User: What surface does this minibinder cover on its target, a type II toxin-antitoxin system VapC family toxin from Gammaproteobacteria?

Target: MIVLDTHILIWWLSGCHKLSTAARNAIEQEQKNNGCLIVSTITSWEIAMLVNRGRLNLTMDLDSWLGFAQQVDSLHFEPLSNKVAIESTRLPGQFHKDPADRIIVALSRSLAAPLVTADEKILTYSHVKTISQEADRE

Starting binder: MRRVTREDAERIVERLGGGVQVLVLHEDDEPIISFTSAGPIDRERVLELLDEAKIRARVDFKTLRLRPQ

Modelled complex:
Amino acid sequence: MIVLDTHILIWWLSGCHKLSTAARNAIEQEQKNNGCLIVSTITSWEIAMLVNRGRLNLTMDLDSWLGFAQQVDSLHFEPLSNKVAIESTRLPGQFHKDPADRIIVALSRSLAAPLVTADEKILTYSHVKTISQEADRE
Amino acid sequence: MRRVTREDAERIVERLGGGVQVLVLHEDDEPIISFTSAGPIDRERVLELLDEAKIRARVDFKTLRLRPQ
């Protein structure tokens, strides 16, 4: 079981070259092992915001695109629970205030599942296990 | 080079005959245009359509594995 942050999900579903080989291999290994790729429903909100801001353009409506994503093998959208919402405000140590990042980190902690991310603020946070989006070694 | 629009992406999907979704990502200096499908993608045709439209972008392809019924 692994958790994907919003950009990792977009890059993976689109085949985007920004997704590192290490992150792609972690996702593929999870699928091969009949594991779960977990995405918070807060990611659905973040994708909607990217579309609204013109940072992401889709050729189908967002509801249809998310419905299609839910049919992808091993991919699961986890609804934001009261427990995870509250825990996102109680993360130990210092972590930045972005609500979506806090919710995704809280979900990863609650599931004891590593988080695949490229976000340096998350990668340097000592209270969440991460799988780095770092570029391949040459 | 010109910025890829939603209309550009819709036109390309229409000419491909459906079955392919297009996603345009505007993160850096160059837009990324991604073509995804549950089936095979005619990459040569995609590149031809992009050239005809005079679109310059990083192009990525993904075939998605769906759940068994």
């Amino acid at each position: 079981m692994i958790v994907l942050d919003t950009h990792i999900l977009i890059w993976w579903l689109s085949g985007c070259h920004k997704l590192s080989t290490a992150a792609r291999n972690a996702i593929e290994q999870e699928q091969k092992n009949n594991g779960c790729l977990i995405v918070s429903t807060i990611t659905s909100w973040e994708i909607a915001m990217l579309v609204n801001r013109g940072r992401l353009n889709l050729t189908m409506d967002l509801d249809s695109w998310l419905g299609f994503a839910q049919q992808v093998d091993s991919l699961h959208f986890e609804p934001l629970s009261n427990k995870v919402a509250i825990e996102s405000t109680r993360l130990p140590g210092q972590f930045h205030k972005d609500p979506a990042d806090r919710i995704i980190v809280a979900l990863s902690r609650s599931l004891a599942a590593p988080l695949v991310t490229a976000d340096e603020k998350i990668l340097t946070y000592s209270h969440v296990k991460t799988i780095s989006q770092e570029a391949d070694r040459e | 080079m010109r910025r890829v629009t939603r209309e550009d992406a819709e036109r390309i999907v229409e000419r491909l005959g459906g079955g392919v979704q297009v996603l345009v990502l505007h993160e850096d200096d160059e837009p990324i245009i991604s073509f995804t499908s549950a089936g095979p993608i005619d990459r040569e045709r995609v590149l031809e359509l992009l050239d005809e439209a005079k679109i310059r972008a990083r192009v990525d392809f993904k075939t998605l594995r769906l759940r068994p019924q």

Expert: Binder strand 1 pairs with target R55 to T59, while strands 2 and 3 cover target W12 to K18. The binder's tail lies along target F68 to L75. All structures and binding effects here are computed predictions, not experimental measurements.

User: Binder F61, in strand 3, only grazes target S14 and G15. What is the expected binding outcome of F61D?

Expert: Probably diminished binding. Aspartate stays just as peripheral, but binder S34 loses its hydrogen bond to the target, and binder L25 and H26 lose packing. The phenyl ring may support the binder's fold in a way a small, charged group cannot.

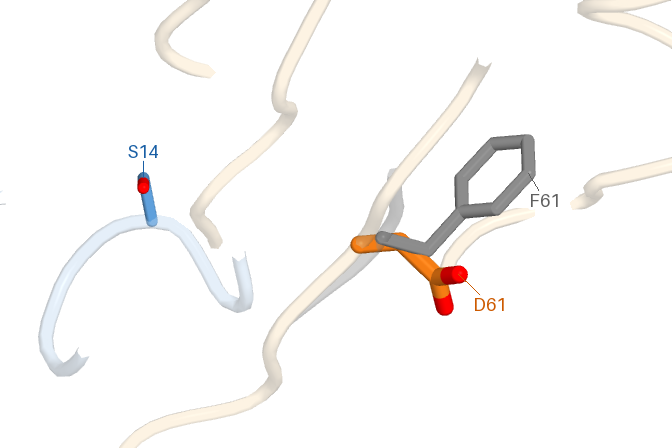
F61D near target S14, with the old side chain gray, the new one orange and target residues blue. The close-ups each come from a single predicted structure, whose polar contacts are dashed; a bond that most other predictions lack is treated as absent in the text.

User: Binder L66, in the tail, rests against target F68, Q71 and V72. Would L66Q disrupt binding?

Expert: Yes, predicted binding is severely disrupted, and the variant cannot be placed reliably on the target. A polar amide is probably a poor substitute for leucine on this largely hydrophobic patch.

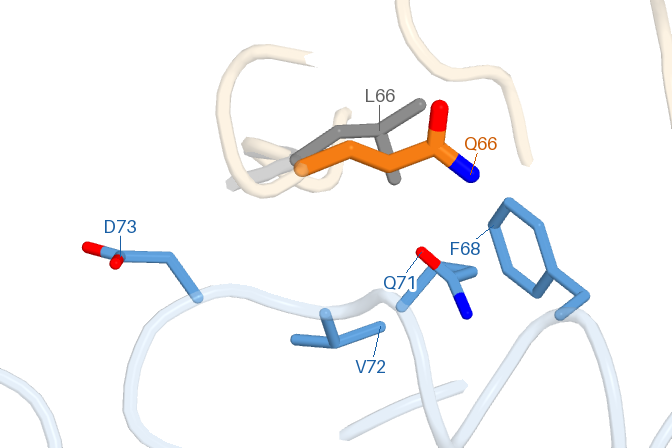
L66Q with target F68, Q71, V72 and D73.

User: Binder T36, in strand 2, touches target S14. Is T36I an improvement or a regression over the running best?

Expert: A predicted improvement, so it is carried forward. Isoleucine still touches target S14. It keeps the branched shape that suits a strand, and its larger nonpolar surface may fit more snugly.

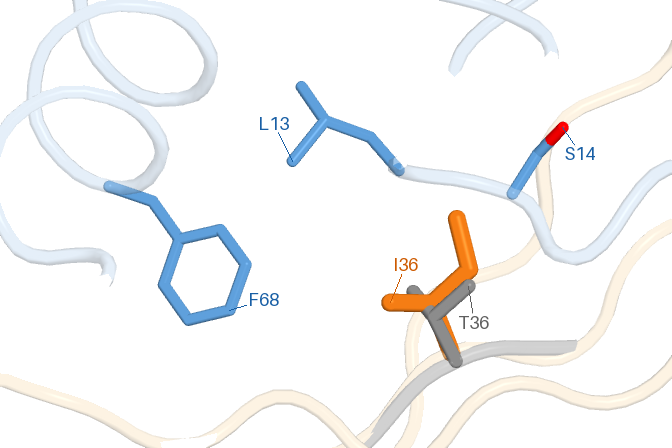
T36I with target L13, S14 and F68.

User: In binder strand 3, K62 meets target L13, S14 and G15, and L64 meets target L13, F68 and V72. What is expected of K62L/L64V?

Expert: Probably much weaker binding, with no dependable bound structure. Valine may fall short of the hydrophobic patch, or leucine may suit the nearby target backbone less than lysine does. The effects cannot be separated here.

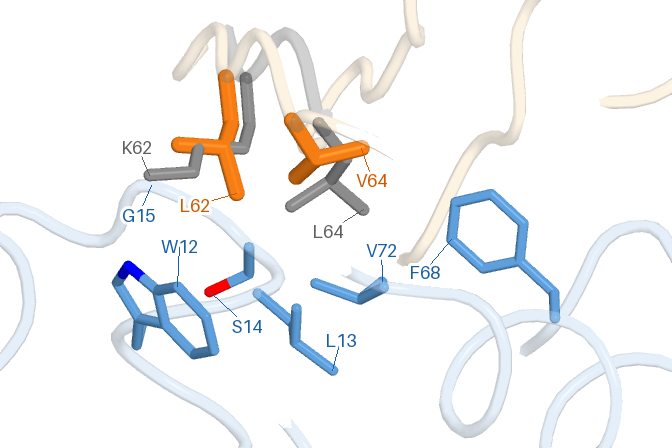
K62L/L64V with target W12 to G15, F68 and V72.

User: Binder V22, in strand 1, packs against target T59 and hydrogen-bonds to it through the backbone. Would V22A disrupt binding?

Expert: Yes, modelled binding falls sharply. Alanine keeps the backbone bonds but loses the packing. Binder E10 and I36 gain contacts, while binder S34 and D60 lose hydrogen bonds. In this background, the smaller side chain may leave target T59 too thinly covered.

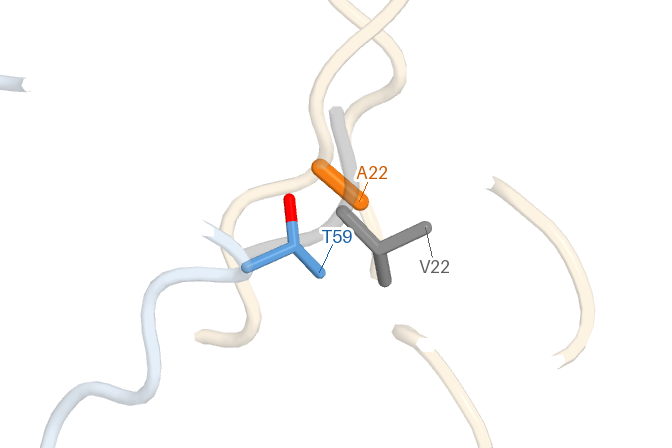
V22A beside target T59.

User: Binder E27, in a loop, hydrogen-bonds to target H7 and W11 and forms a salt bridge with target K18. Is E27V an improvement or a regression?

Expert: A large predicted regression. Valine merely leans on target K18, and neighboring binder H26 also loses contacts. This polar, positively charged spot probably needs the carboxylate, whose bonds a hydrocarbon cannot reproduce.

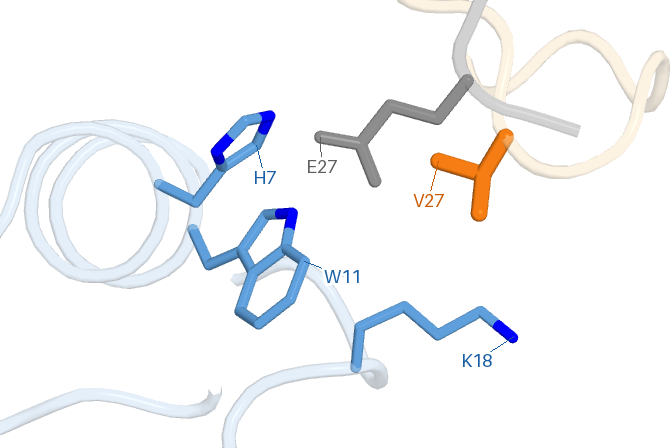
E27V with target H7, W11 and K18.

User: Binder Q21, in strand 1, touches target M60 and F68 and hydrogen-bonds to target W65. Binder R58, in strand 3, hydrogen-bonds to target H17. What is the expected outcome of Q21R/R58H?

Expert: Probably greatly diminished binding. The new arginine retains only target F68, and the shorter histidine has no lasting partner. Lost hydrogen bonds at either site could be responsible.

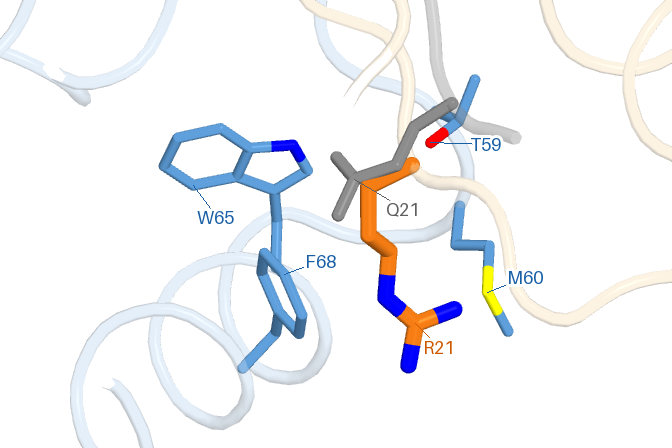
Q21R with target T59, M60, W65 and F68.

User: Binder Q21 contacts target M60, W65 and F68, and binder K62 lies along target L13 to G15. Would Q21F/K62I disrupt binding?

Expert: Yes, the predicted loss is large, and no trustworthy binding arrangement emerges. Both mutations replace flexible polar side chains with stiffer hydrophobic ones, and phenylalanine cannot supply glutamine's hydrogen bond. Either might spoil the fit.

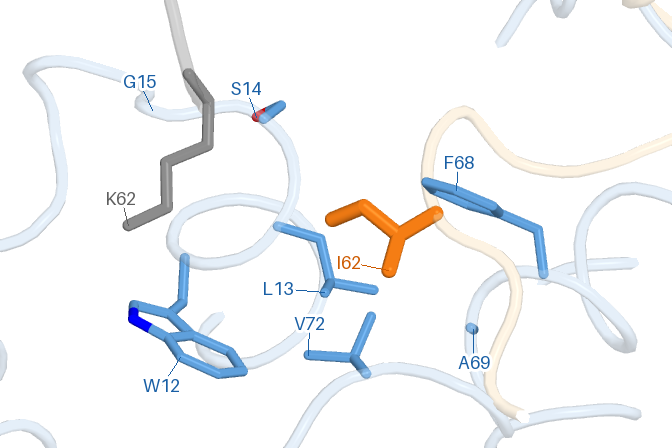
K62I, overlaid on the earlier design's pose, with target W12 to G15, F68, A69 and V72.

User: Binder L23, in strand 1, sits against target S14, L56, L58 and W65. Binder H26, in the following loop, hydrogen-bonds to target R55 and N57. Is L23F/H26R an improvement or a regression?

Expert: A regression in computed binding. Both new residues keep the same partners, and binder V24 adds packing against target N57, so the contacts do not explain the decline.

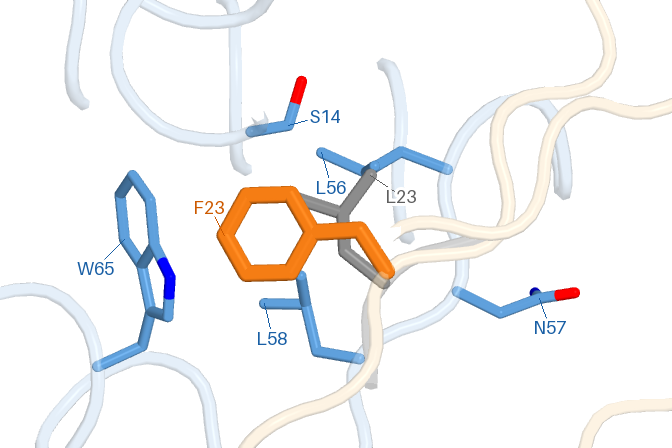
L23F with target S14, L56, N57, L58 and W65.

User: Binder V24, in strand 1, pairs its backbone with that of target N57. What is the expected outcome of V24I?

Expert: Probably improved binding, and V24I joins T36I in the running best. Isoleucine preserves the pairing and also packs against target N57. Its extra carbon probably adds reach while keeping a shape that favors the strand.

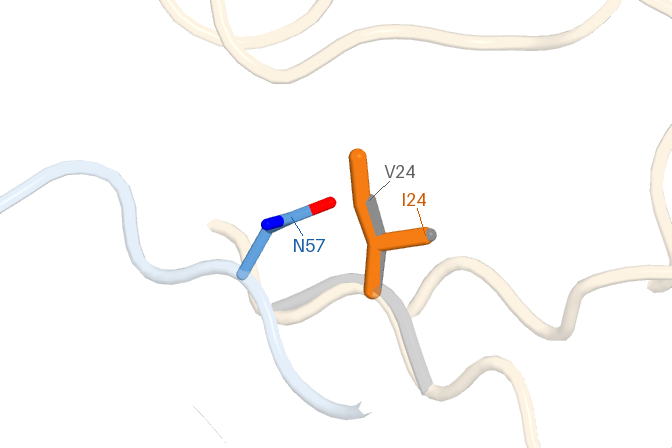
V24I beside target N57.

User: Binder A9, in helix 1, scarcely reaches target T59, while binder K62 now spans target W12 to G15. Would A9I/K62I disrupt binding?

Expert: Yes, it is predicted to do so severely. Binder I9 reaches target T59, but binder V13 loses that contact, and binder I62 lets go of target W12 and L13. Binder R6 and Q21 lose contacts too. Crowding at the helix, shorter reach at position 62, or both may be to blame.

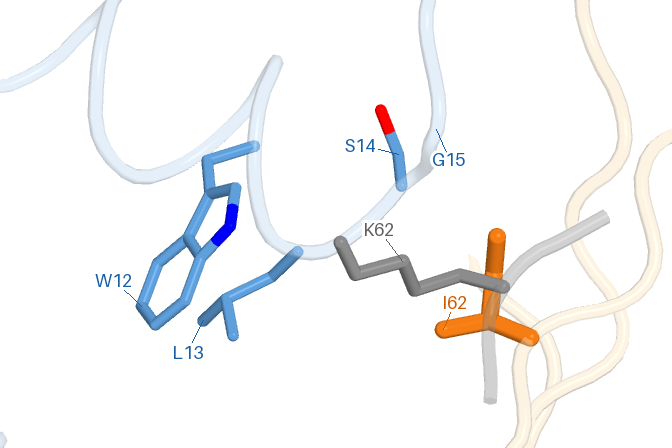
K62I with target W12, L13, S14 and G15.

User: Binder L66 nestles against target F68, Q71 and V72. Is L66R an improvement or a regression?

Expert: A steep predicted regression, leaving the binder's placement uncertain. Arginine and glutamine fare alike here, which suggests that this patch needs a nonpolar side chain and resists burying a polar tip.

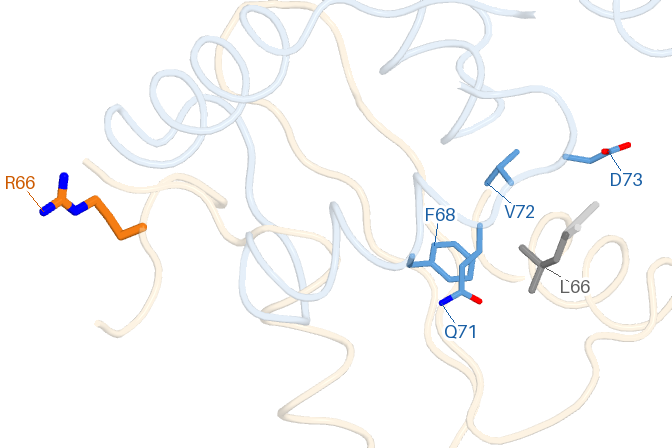
L66R, overlaid on the earlier design's pose, with target F68, Q71, V72 and D73.

User: Binder V13, in helix 1, touches target T59. What is expected of V13I?

Expert: Probably unchanged binding, so valine stays. Isoleucine makes the same contact, while binder R6 loses its packing against target N57. The added carbon seems to offer no net benefit.

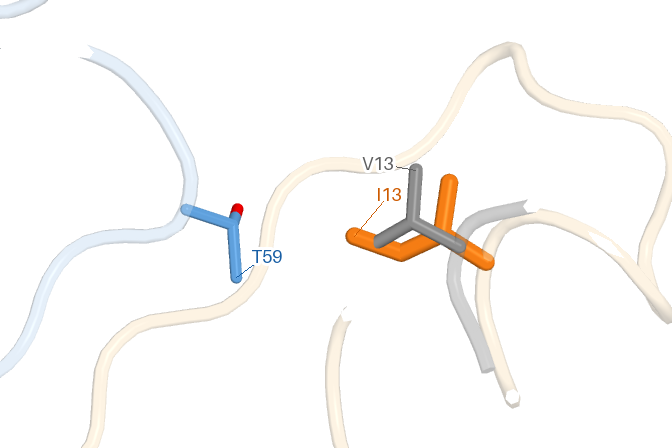
V13I beside target T59.

User: Binder E10, in helix 1, now only brushes target T59, which binder V22 holds through packing and backbone bonds. Would E10I/V22A disrupt binding?

Expert: No, it enhances predicted binding, and both mutations are carried forward. Binder I10 packs against target T59, while binder A22 keeps just the backbone bonds. Since V22A alone fares badly, isoleucine plausibly supplies the nonpolar cover that alanine gives up. However, E10I is not tested alone and V24I is now present, so neither mutation earns separate credit.

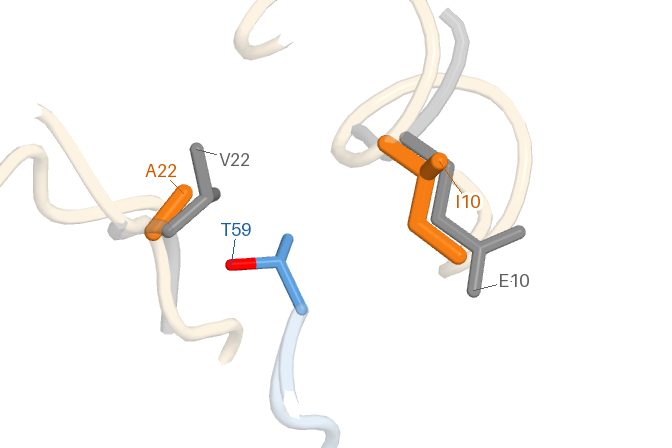
E10I/V22A around target T59.

User: Binder K62 stretches across target W12 to G15. Is K62W an improvement or a regression over the running best?

Expert: A predicted regression. Tryptophan hydrogen-bonds to the backbone of target W12 and still covers target L13 to G15, but binder Q21 loses its hold on target W65 and F68. The bulky ring may shift the interface enough to outweigh its new bond.

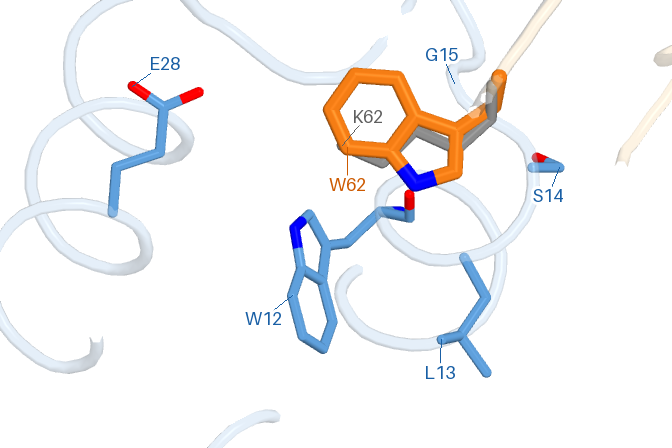
K62W with target W12 to G15 and E28.

User: Binder R65, in the tail, meets target D73 through packing, a salt bridge and a backbone hydrogen bond. What is the expected outcome of R65Y?

Expert: Probably unchanged binding, and arginine is retained. Tyrosine keeps only the backbone bond, while binder R67 gains contacts with target V72. Either the salt bridge contributes little or those gains may offset it.

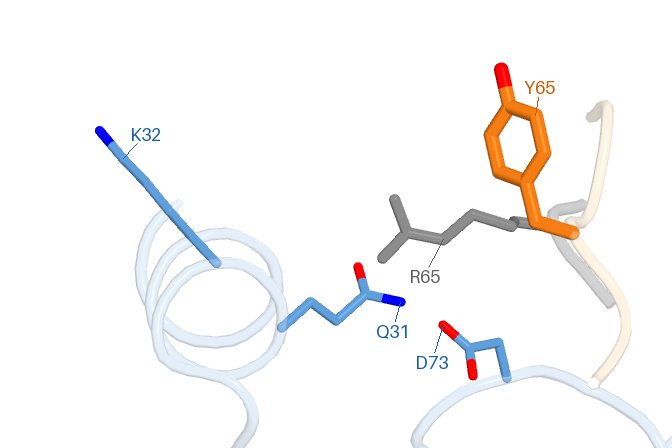
R65Y with target Q31, K32 and D73.

User: Binder H26 lies against target R55, bonds to it through the backbone and hydrogen-bonds to target N57. Would H26S disrupt binding?

Expert: No, modelled binding looks undisturbed, and the running best keeps histidine. Serine retains only the backbone pairing with target R55, but binder E27 gains packing against target H7 and R55, which may compensate.

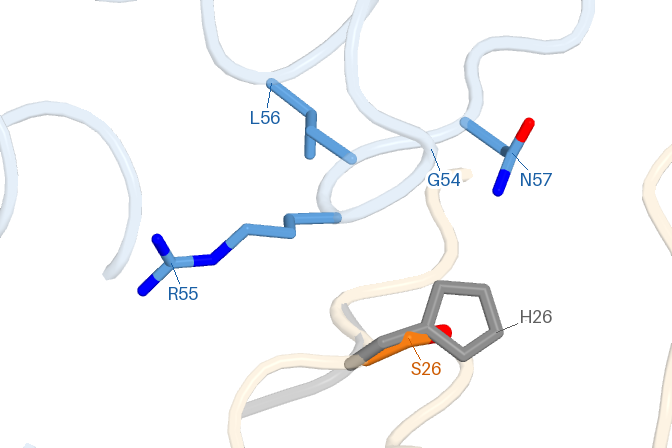
H26S with target G54, R55, L56 and N57.

User: Which design is best overall?

Expert: The one carrying E10I/V22A/V24I/T36I. It is predicted to bind far better than the start, and its interface is modelled with confidence.

Its sequence: MRRVTREDAIRIVERLGGGVQALILHEDDEPIISFISAGPIDRERVLELLDEAKIRARVDFKTLRLRPQ

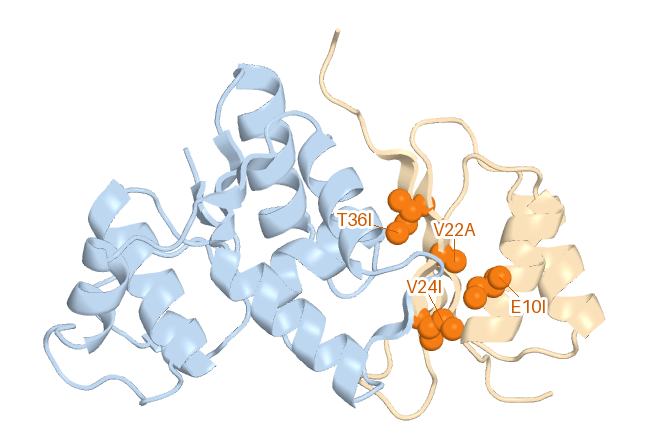
The whole final complex, with the target pale blue, the binder pale orange and side chains that differ from the start as orange spheres.

User: What does this target want from a binder?

Expert: The predictions favor backbone pairing from binder positions 22, 24 and 26 to target T59, N57 and R55, supported by branched nonpolar side chains. Isoleucine suits binder position 24 against target N57 and position 36 against target S14. Around target T59, they favor binder I10 together with A22.

Elsewhere, they favor leucine at binder position 66 for the patch around target F68 and V72, and glutamate at 27 for target H7 and K18. Flexible lysine is preferred to tryptophan at 62. Keeping binder Q21, L23, R58 and L64 looks prudent, though that evidence comes only from paired mutations. Binder positions 13, 26 and 65 each tolerate the single mutation tried.

The predictions argue against polar residues at binder position 66, valine at 27, and alanine at 22 without nearby support. They also disfavor aspartate in place of binder F61, even though that ring hardly meets the target.